# Designing a minibinder against a Ktedonobacter ester cyclase

The binder covers a stretch of β-sheet and nearby loops on an ester cyclase from Ktedonobacter, a surface mixing hydrophobic and charged side chains.

Target sequence: MTTELARGDKDIARQFYERAWNDADESVVDELLAEDFYNHELPDDNGQPHRERYKQAIRDTFTAFPDWKIDVYKIGDEGENVLMRYRCWGTHTGPGMGEPTGKRIEMEGATTVRVANGKIHEFWKRDNSSEAWKKLRSE

Starting binder, 77 residues: SRQEIANEALEKYKSLAREFQKTGDKKYLDQAIKVFNFMIDNKMMPQAWESAKILAKDFSSAVTNDTFYSIADKILA

Predicted starting complex, target first:
Amino acid sequence: MTTELARGDKDIARQFYERAWNDADESVVDELLAEDFYNHELPDDNGQPHRERYKQAIRDTFTAFPDWKIDVYKIGDEGENVLMRYRCWGTHTGPGMGEPTGKRIEMEGATTVRVANGKIHEFWKRDNSSEAWKKLRSE
Amino acid sequence: SRQEIANEALEKYKSLAREFQKTGDKKYLDQAIKVFNFMIDNKMMPQAWESAKILAKDFSSAVTNDTFYSIADKILA
């Protein structure tokens, strides 16, 4: 096996983010997130699996922002952990998140995932999405 | 040994997180960042990565996004 042919942990994390957030590809959740996937950023939930909640987040975002994009511009790994630095943007032209405002938003963040056996098992994120959403409503 | 020093640094980091959880005093965040920088300066990368996870979890009420991004950027440098 060569490194160009093997799907390494960094490639798994990058493919997940790019396919989910550039292509609105919900099937990447079934392909790359483990059945026990745990998103540490979700509040205590109503029992819905975290994978399904992630699919919902993809749908909700692309419903409101049909042109949504992500750029993963730094990536590294240590042990099972992969850290990504990224930026996102989109224009609020779709239904959802209130009446379409026509406003463009931009945000950035950092995400860590834990990858084992070719699957993402855990997810931590820190971004400025709350500030970005506030701009949709206030200006 | 070098490994013992790295483990001691991580245990110090964890201790600072516990003190922050008990007190809410931001001086413990400031001290934790100094311990993180020591780890980076000495290339104690497994410990530095673990400390970043602790930062996000246990210091979440005090750490800003800009501070967290700075930590992440040093890890990725």
């Amino acid at each position: 096996m060569t490194t160009e042919l093997a799907r390494g942990d960094k490639d798994i994390a990058r493919q997940f983010y790019e396919r989910a957030w550039n292509d609105a590809d919900e099937s990447v959740v079934d392909e790359l997130l483990a059945e026990d996937f745990y998103n540490h950023e979700l509040p205590d939930d109503n029992g819905q699996p975290h994978r399904e909640r992630y699919k919902q987040a993809i749908r909700d975002t692309f419903t409101a922002f049909p042109d949504w994009k992500i750029d993963v511009y730094k990536i590294g790994d240590e042990g099972e952990n992969v850290l990504m630095r990224y930026r996102c943007w989109g224009t609020h032209t779709g239904p959802g998140m209130g009446e379409p405002t026509g406003k463009r938003i931009e945000m950035e963040g950092a995400t860590t995932v834990r990858v084992a056996n070719g699957k993402i098992h855990e997810f931590w994120k820190r971004d400025n999405s709350s500030e970005a959403w506030k701009k949709l409503r206030s200006e | 040994s070098r490994q013992e020093i790295a483990n001691e640094a991580l245990e110090k980091y964890k201790s600072l997180a516990r003190e922050f959880q008990k007190t809410g005093d931001k001086k413990y965040l400031d001290q934790a960042i100094k311990v993180f920088n020591f780890m980076i300066d000495n290339k104690m990368m497994p410990q530095a990565w673990e400390s970043a996870k602790i930062l996000a979890k246990d210091f979440s009420s005090a750490v800003t996004n800009d501070t967290f991004y700075s930590i992440a950027d040093k890890i990725l440098a």

All structures and binding outcomes here are computed predictions, not measurements. Each mutant is compared with the reference, the best design so far. Swapped residues belong to the binder, and the residues they touch belong to the target.

## 1. Y69H and A72I

Problem: In helix 4, Y69 packs against R85 and E108–A110 and hydrogen-bonds to E108's backbone, while A72 touches L83. What do histidine and isoleucine do here?

Solution: The mutant is predicted to be deleterious. I72 adds R85 and A110, but H69 leaves E108 and bonds to R126's backbone instead. Tyrosine's longer reach may matter.

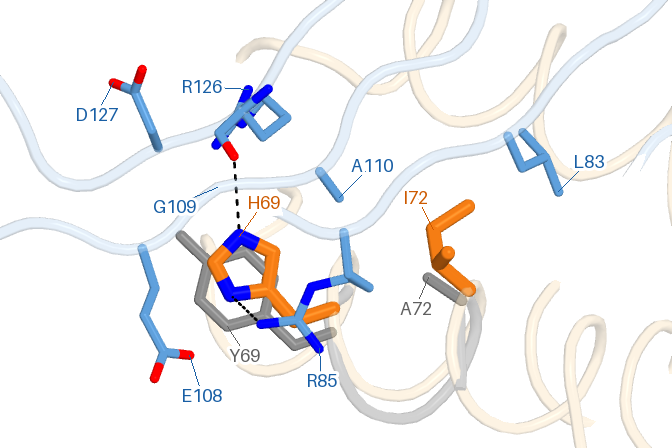
Y69H and A72I near target L83, R85 and E108, with old side chains gray, new ones orange and target residues blue. Each close-up shows one of several predicted models, with close polar atoms joined by dashes; the discussion ignores those that don't recur across predictions.

## 2. M45F and A72V

Problem: M45, in helix 3, grazes E78, and A72 touches L83. How do bulkier hydrophobics fare?

Solution: The prediction is strongly deleterious. V72 adds R85 and A110, while F45 finds no steady partner. These contacts hardly explain so large a drop.

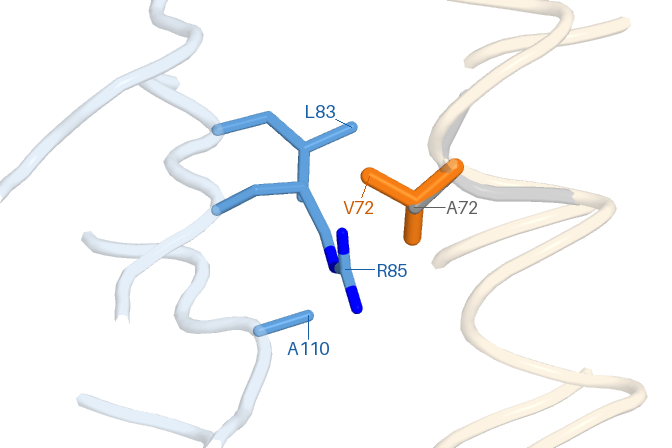
A72V beside target L83, R85 and A110.

## 3. S60R and I75A

Problem: S60 in helix 3 brushes R126, and I75 in helix 4 rests on L83. What follows from lengthening one and shortening the other?

Solution: The pair is predicted to be neutral. R60 forms a salt bridge with E41, while A75 nearly loses L83, so gain and loss may cancel.

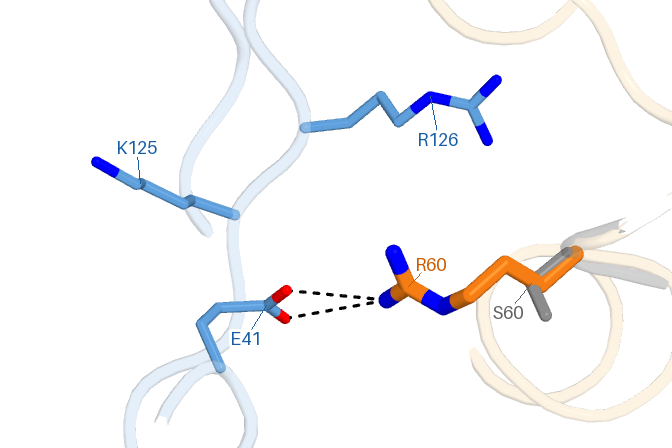
S60R with target E41 and R126.

## 4. F68E and L76I

Problem: In helix 4, F68 lies against A110 and R126, and L76 against K74–G76 and L83. Can glutamate and isoleucine stand in?

Solution: These swaps are predicted to be strongly deleterious. The binder adopts a different pose, with E68 lacking steady contacts and I76 skimming distant residues such as W21. Replacing a ring with a charge may remove an anchor.

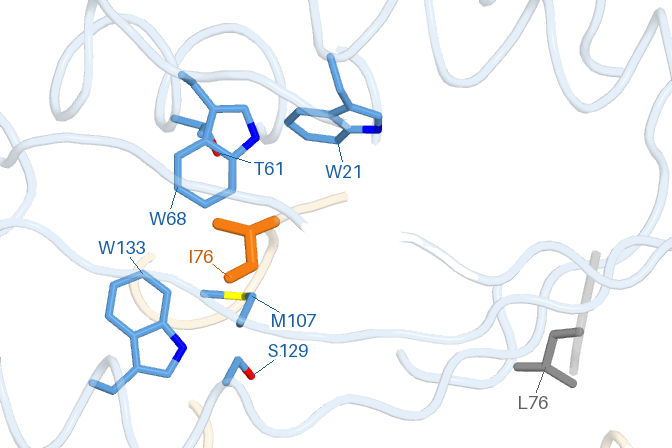
L76I near target W21, T61 and M107, with the old binder laid onto the new pose.

## 5. F68Y and A72V

Problem: F68 covers A110 and R126, and A72 meets L83. What do an added hydroxyl and two methyls change?

Solution: The predicted effect is neutral. Y68 keeps only R126, V72 adds R85 and A110, and the binder's I75 loses L83. Valine's tolerance here casts suspicion on M45F in mutant 2.

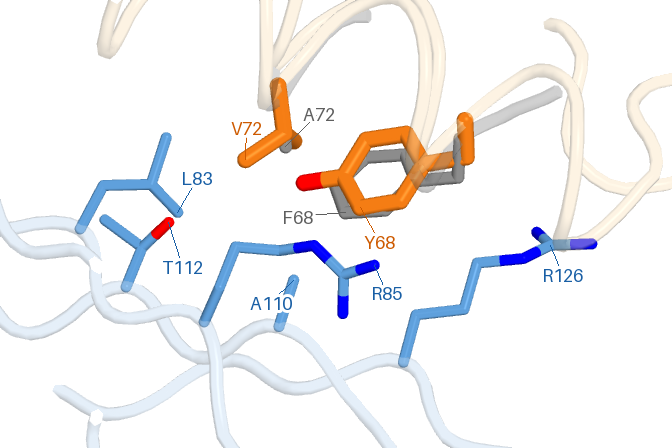
F68Y and A72V near target L83, A110 and R126.

## 6. T64I and Y69F

Problem: Loop residue T64 grazes R126, and Y69 bonds to E108's backbone. What happens when both lose their hydroxyls?

Solution: A strongly deleterious effect is predicted. I64 has no steady contact, and F69 still packs but lacks the hydrogen bond. The pose shifts, pulling the binder's W49 off G76 and D77. That bond may help position the binder.

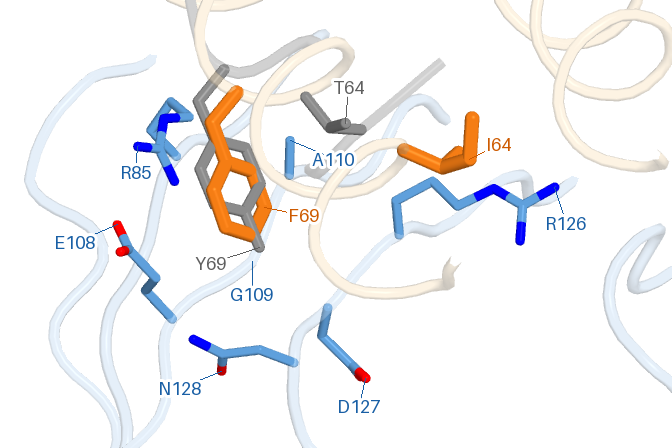
T64I and Y69F near target R85, E108 and R126.

## 7. A52F and K53F

Problem: In helix 3, A52 has no steady contact and K53 leans on W124. How are two phenylalanines received?

Solution: The mutant is predicted to be beneficial, and both swaps enter the reference. F52 reaches L83, while F53 trades W124 for N81 and T112. Covering more of the greasy L83 plausibly helps.

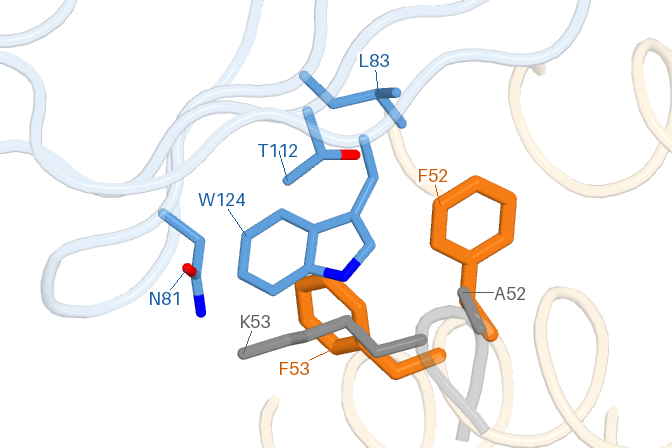
A52F and K53F with target N81, L83, T112 and W124.

## 8. W49I and A72I

Problem: W49 in helix 3 spans G76–E78, N81 and L83, while A72 now only brushes L83 and R85. Does isoleucine suit both?

Solution: This is predicted to be strongly deleterious. I72 packs against L83, R85 and A110, but I49 retains only E78, and the binder's F52 loses L83. A short, branched chain probably cannot replace the broad ring.

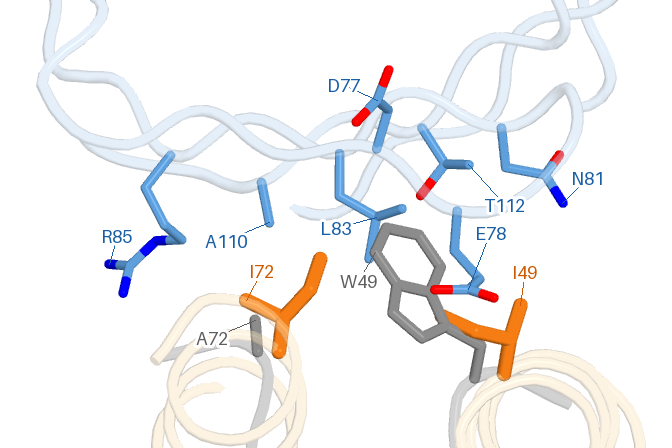
W49I and A72I near target E78, L83 and R85.

## 9. F53L and A72M

Problem: F53 contacts N81 and T112, and A72 sits lightly by L83 and R85. What about leucine and methionine?

Solution: Together they are predicted to be strongly deleterious. L53 loses T112. M72 packs against L83, R85 and A110, but the binder's L76 loses target I75 and R85, suggesting crowding.

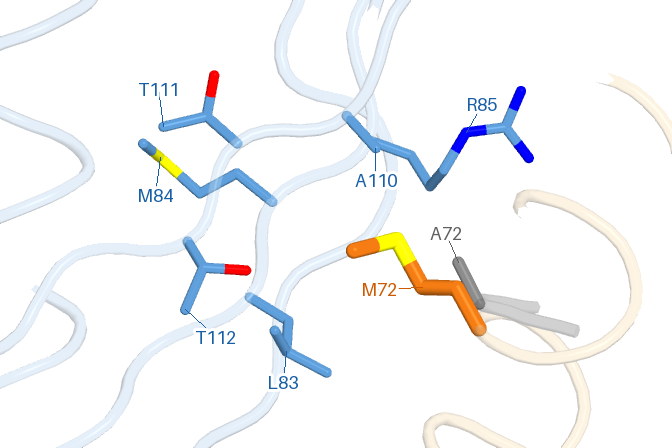
A72M among target L83, R85 and A110.

## 10. W49N and F53N

Problem: W49 covers G76–E78, N81 and L83, and F53 covers N81 and T112. Can asparagines serve this partly polar patch?

Solution: The predicted result is strongly deleterious. N49 holds only E78, and N53 scarcely reaches its partners. Both seem too short to cover the sheet.

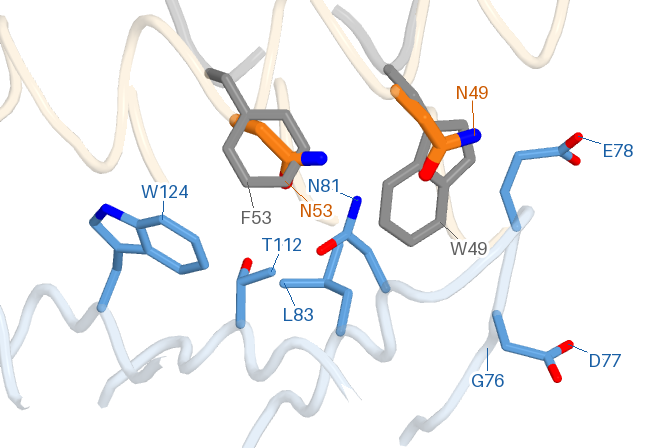
W49N and F53N near target E78, N81 and T112.

## 11. A72W and L76F

Problem: A72 grazes L83 and R85, while L76 contacts both, plus K74–G76. What do aromatic rings bring?

Solution: They are predicted to be strongly deleterious. W72 reaches L83–R85 and A110, but F76 keeps only G76 and L83, and the binder's Y69 stops packing against E108. Extra bulk may displace useful neighbors.

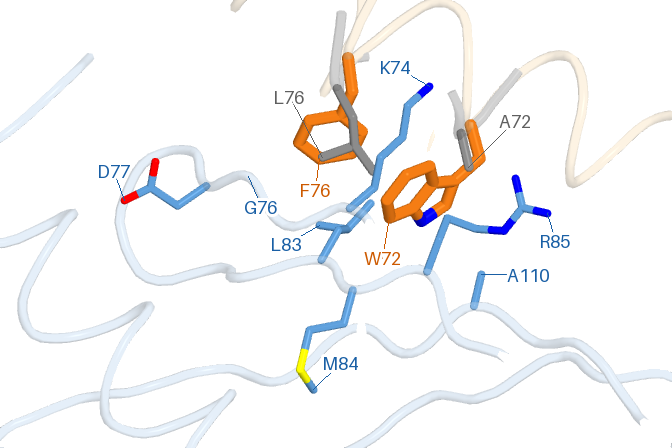
A72W and L76F with target G76, L83 and R85.

## 12. F52N and T64Y

Problem: F52 rests on L83, and T64 brushes R126. What if the first shrinks and the second grows?

Solution: The outcome is predicted to be strongly deleterious. N52 only skims L83 and T112, and Y64 finds no steady partner. A polar amide is probably poor cover for leucine.

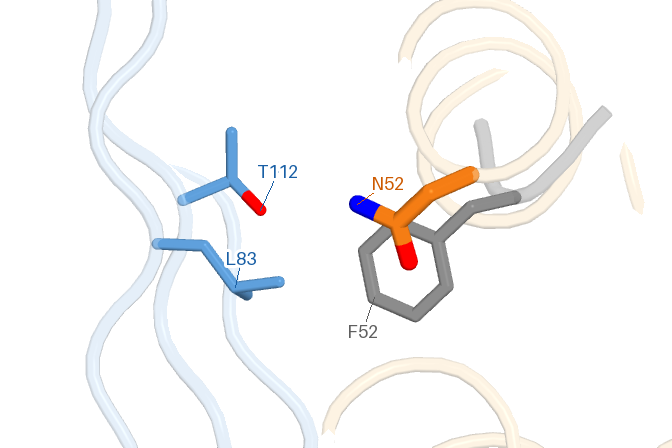
F52N beside target L83 and T112.

## 13. N65W and F68A

Problem: N65 in helix 4 hydrogen-bonds to R126, and F68 packs against A110 and R126. What does moving the aromatic bulk to 65 do?

Solution: The move is predicted to be deleterious. W65 spreads over E108–A110 and R126–N128, and A68 touches W124 and R126. However, the bond from 65 disappears and the binder's Y69 loses E108 and G109, which may outweigh the new packing.

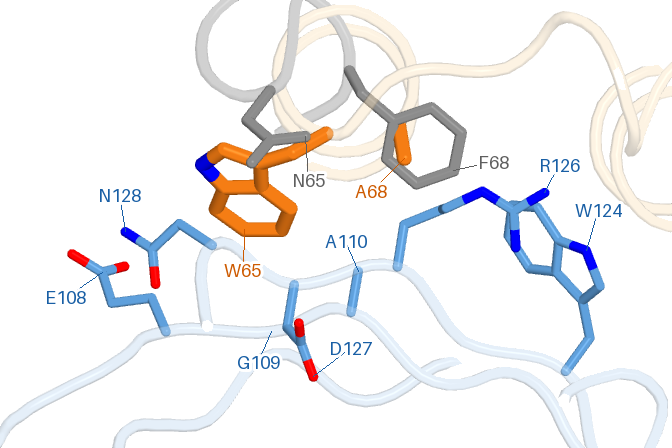
N65W and F68A near target E108, W124 and R126.

## 14. F52L and S60R

Problem: F52 sits on L83, and S60 grazes R126. How do leucine and arginine compare?

Solution: This mutant is predicted to be beneficial and becomes the reference. L52 keeps L83, R60 pairs with E41, and the binder's F53 adds W124. Unlike in mutant 3, the salt bridge comes with binder I75 intact, which may let it pay off.

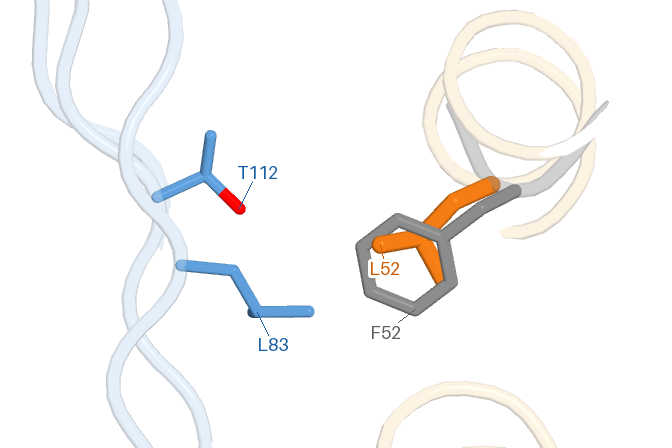
F52L beside target L83 and T112.

## 15. W49Q and R60E

Problem: W49 spans G76–E78 and N81–L83, and R60 pairs with E41. What follows from an amide and a reversed charge?

Solution: A strongly deleterious change is predicted. Q49 keeps only E78 and N81. E60 makes a backbone hydrogen bond with R126 but loses the salt bridge, and the binder's N65 releases R126. Lost coverage and lost charge pairing probably both count.

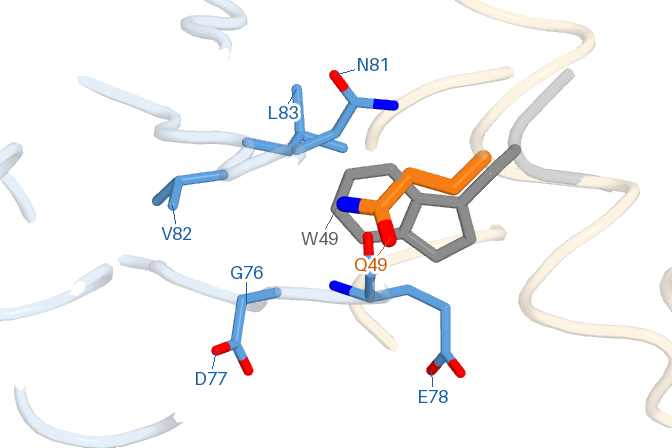
W49Q over target G76–E78 and N81–L83.

## 16. W49Y and F53K

Problem: W49 covers G76–E78 and N81–L83, while F53 touches N81, T112 and W124. How do tyrosine and the original lysine fare?

Solution: The pair is predicted to be beneficial and joins the reference. Y49 keeps all but V82 and hydrogen-bonds to D77's backbone. K53 retains the packing and bonds to N81, as does the binder's E50. Adding polar bonds while preserving coverage likely explains the gain.

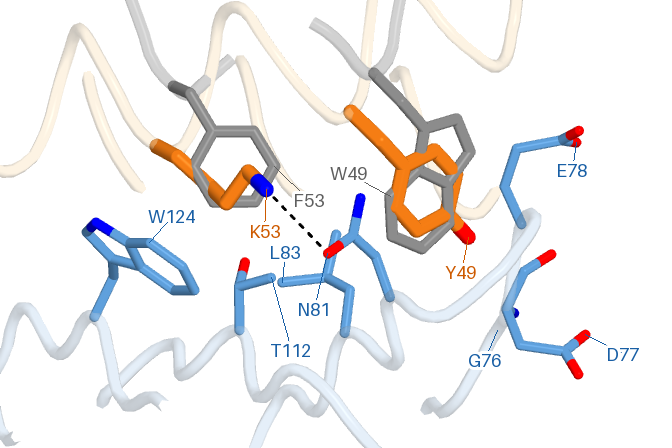
W49Y and F53K with target D77, N81 and W124.

## 17. F68Q and Y69Q

Problem: F68 packs against A110 and R126. Y69 contacts R85, E108, G109 and R126, bonding to E108's backbone. Can glutamines do these jobs?

Solution: The swaps are predicted to be strongly deleterious. No reliable pose emerges, so new contacts cannot be read. The two rings may be needed to seat helix 4.

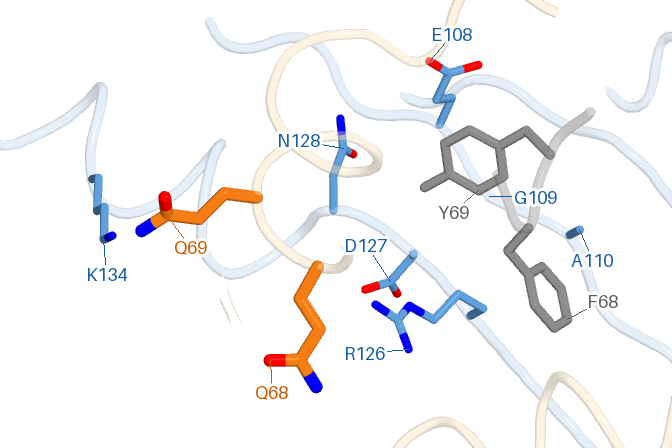
F68Q and Y69Q near target E108, A110 and R126, with the mutant laid onto the earlier pose.

## What this target wants

Mutant 16 is the best design, with a confidently modelled interface and a large predicted improvement over the start. Its net swaps are W49Y, A52L and S60R.

Final binder: SRQEIANEALEKYKSLAREFQKTGDKKYLDQAIKVFNFMIDNKMMPQAYESLKILAKDFRSAVTNDTFYSIADKILA

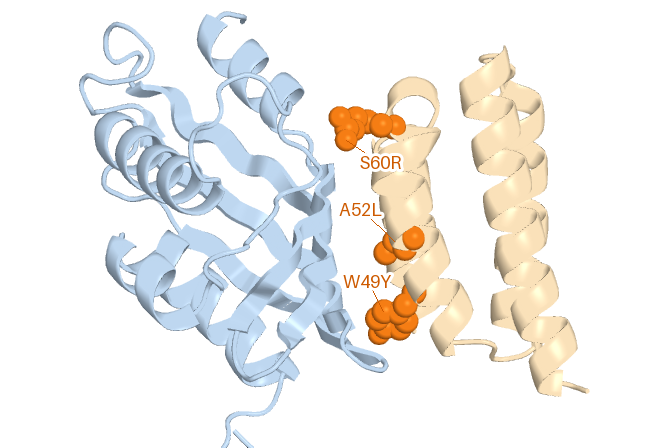
The final complex, with the target pale blue, the binder pale orange and side chains that differ from the start as orange spheres.

Because swaps came in pairs, preferences at single positions remain inferences. On binder helix 3, the predictions favor an aromatic at 49, best seen as tyrosine bonding to target D77, and a hydrophobe at 52 over target L83. They also favor lysine at 53 by target N81 and arginine at 60 by target E41.

On helix 4, they favor keeping N65 and an aromatic at 68 against target R126, Y69 bonded to target E108, and I75 and L76 over target L83. Binder D73, never swapped, forms salt bridges with target K74 and R85.

The predictions argue against non-aromatic residues at binder positions 49, 68 and 69, losing the hydroxyl at 69, short polar side chains at 52 and 53, and anything larger than valine at 72, where extra contacts never come with a predicted gain.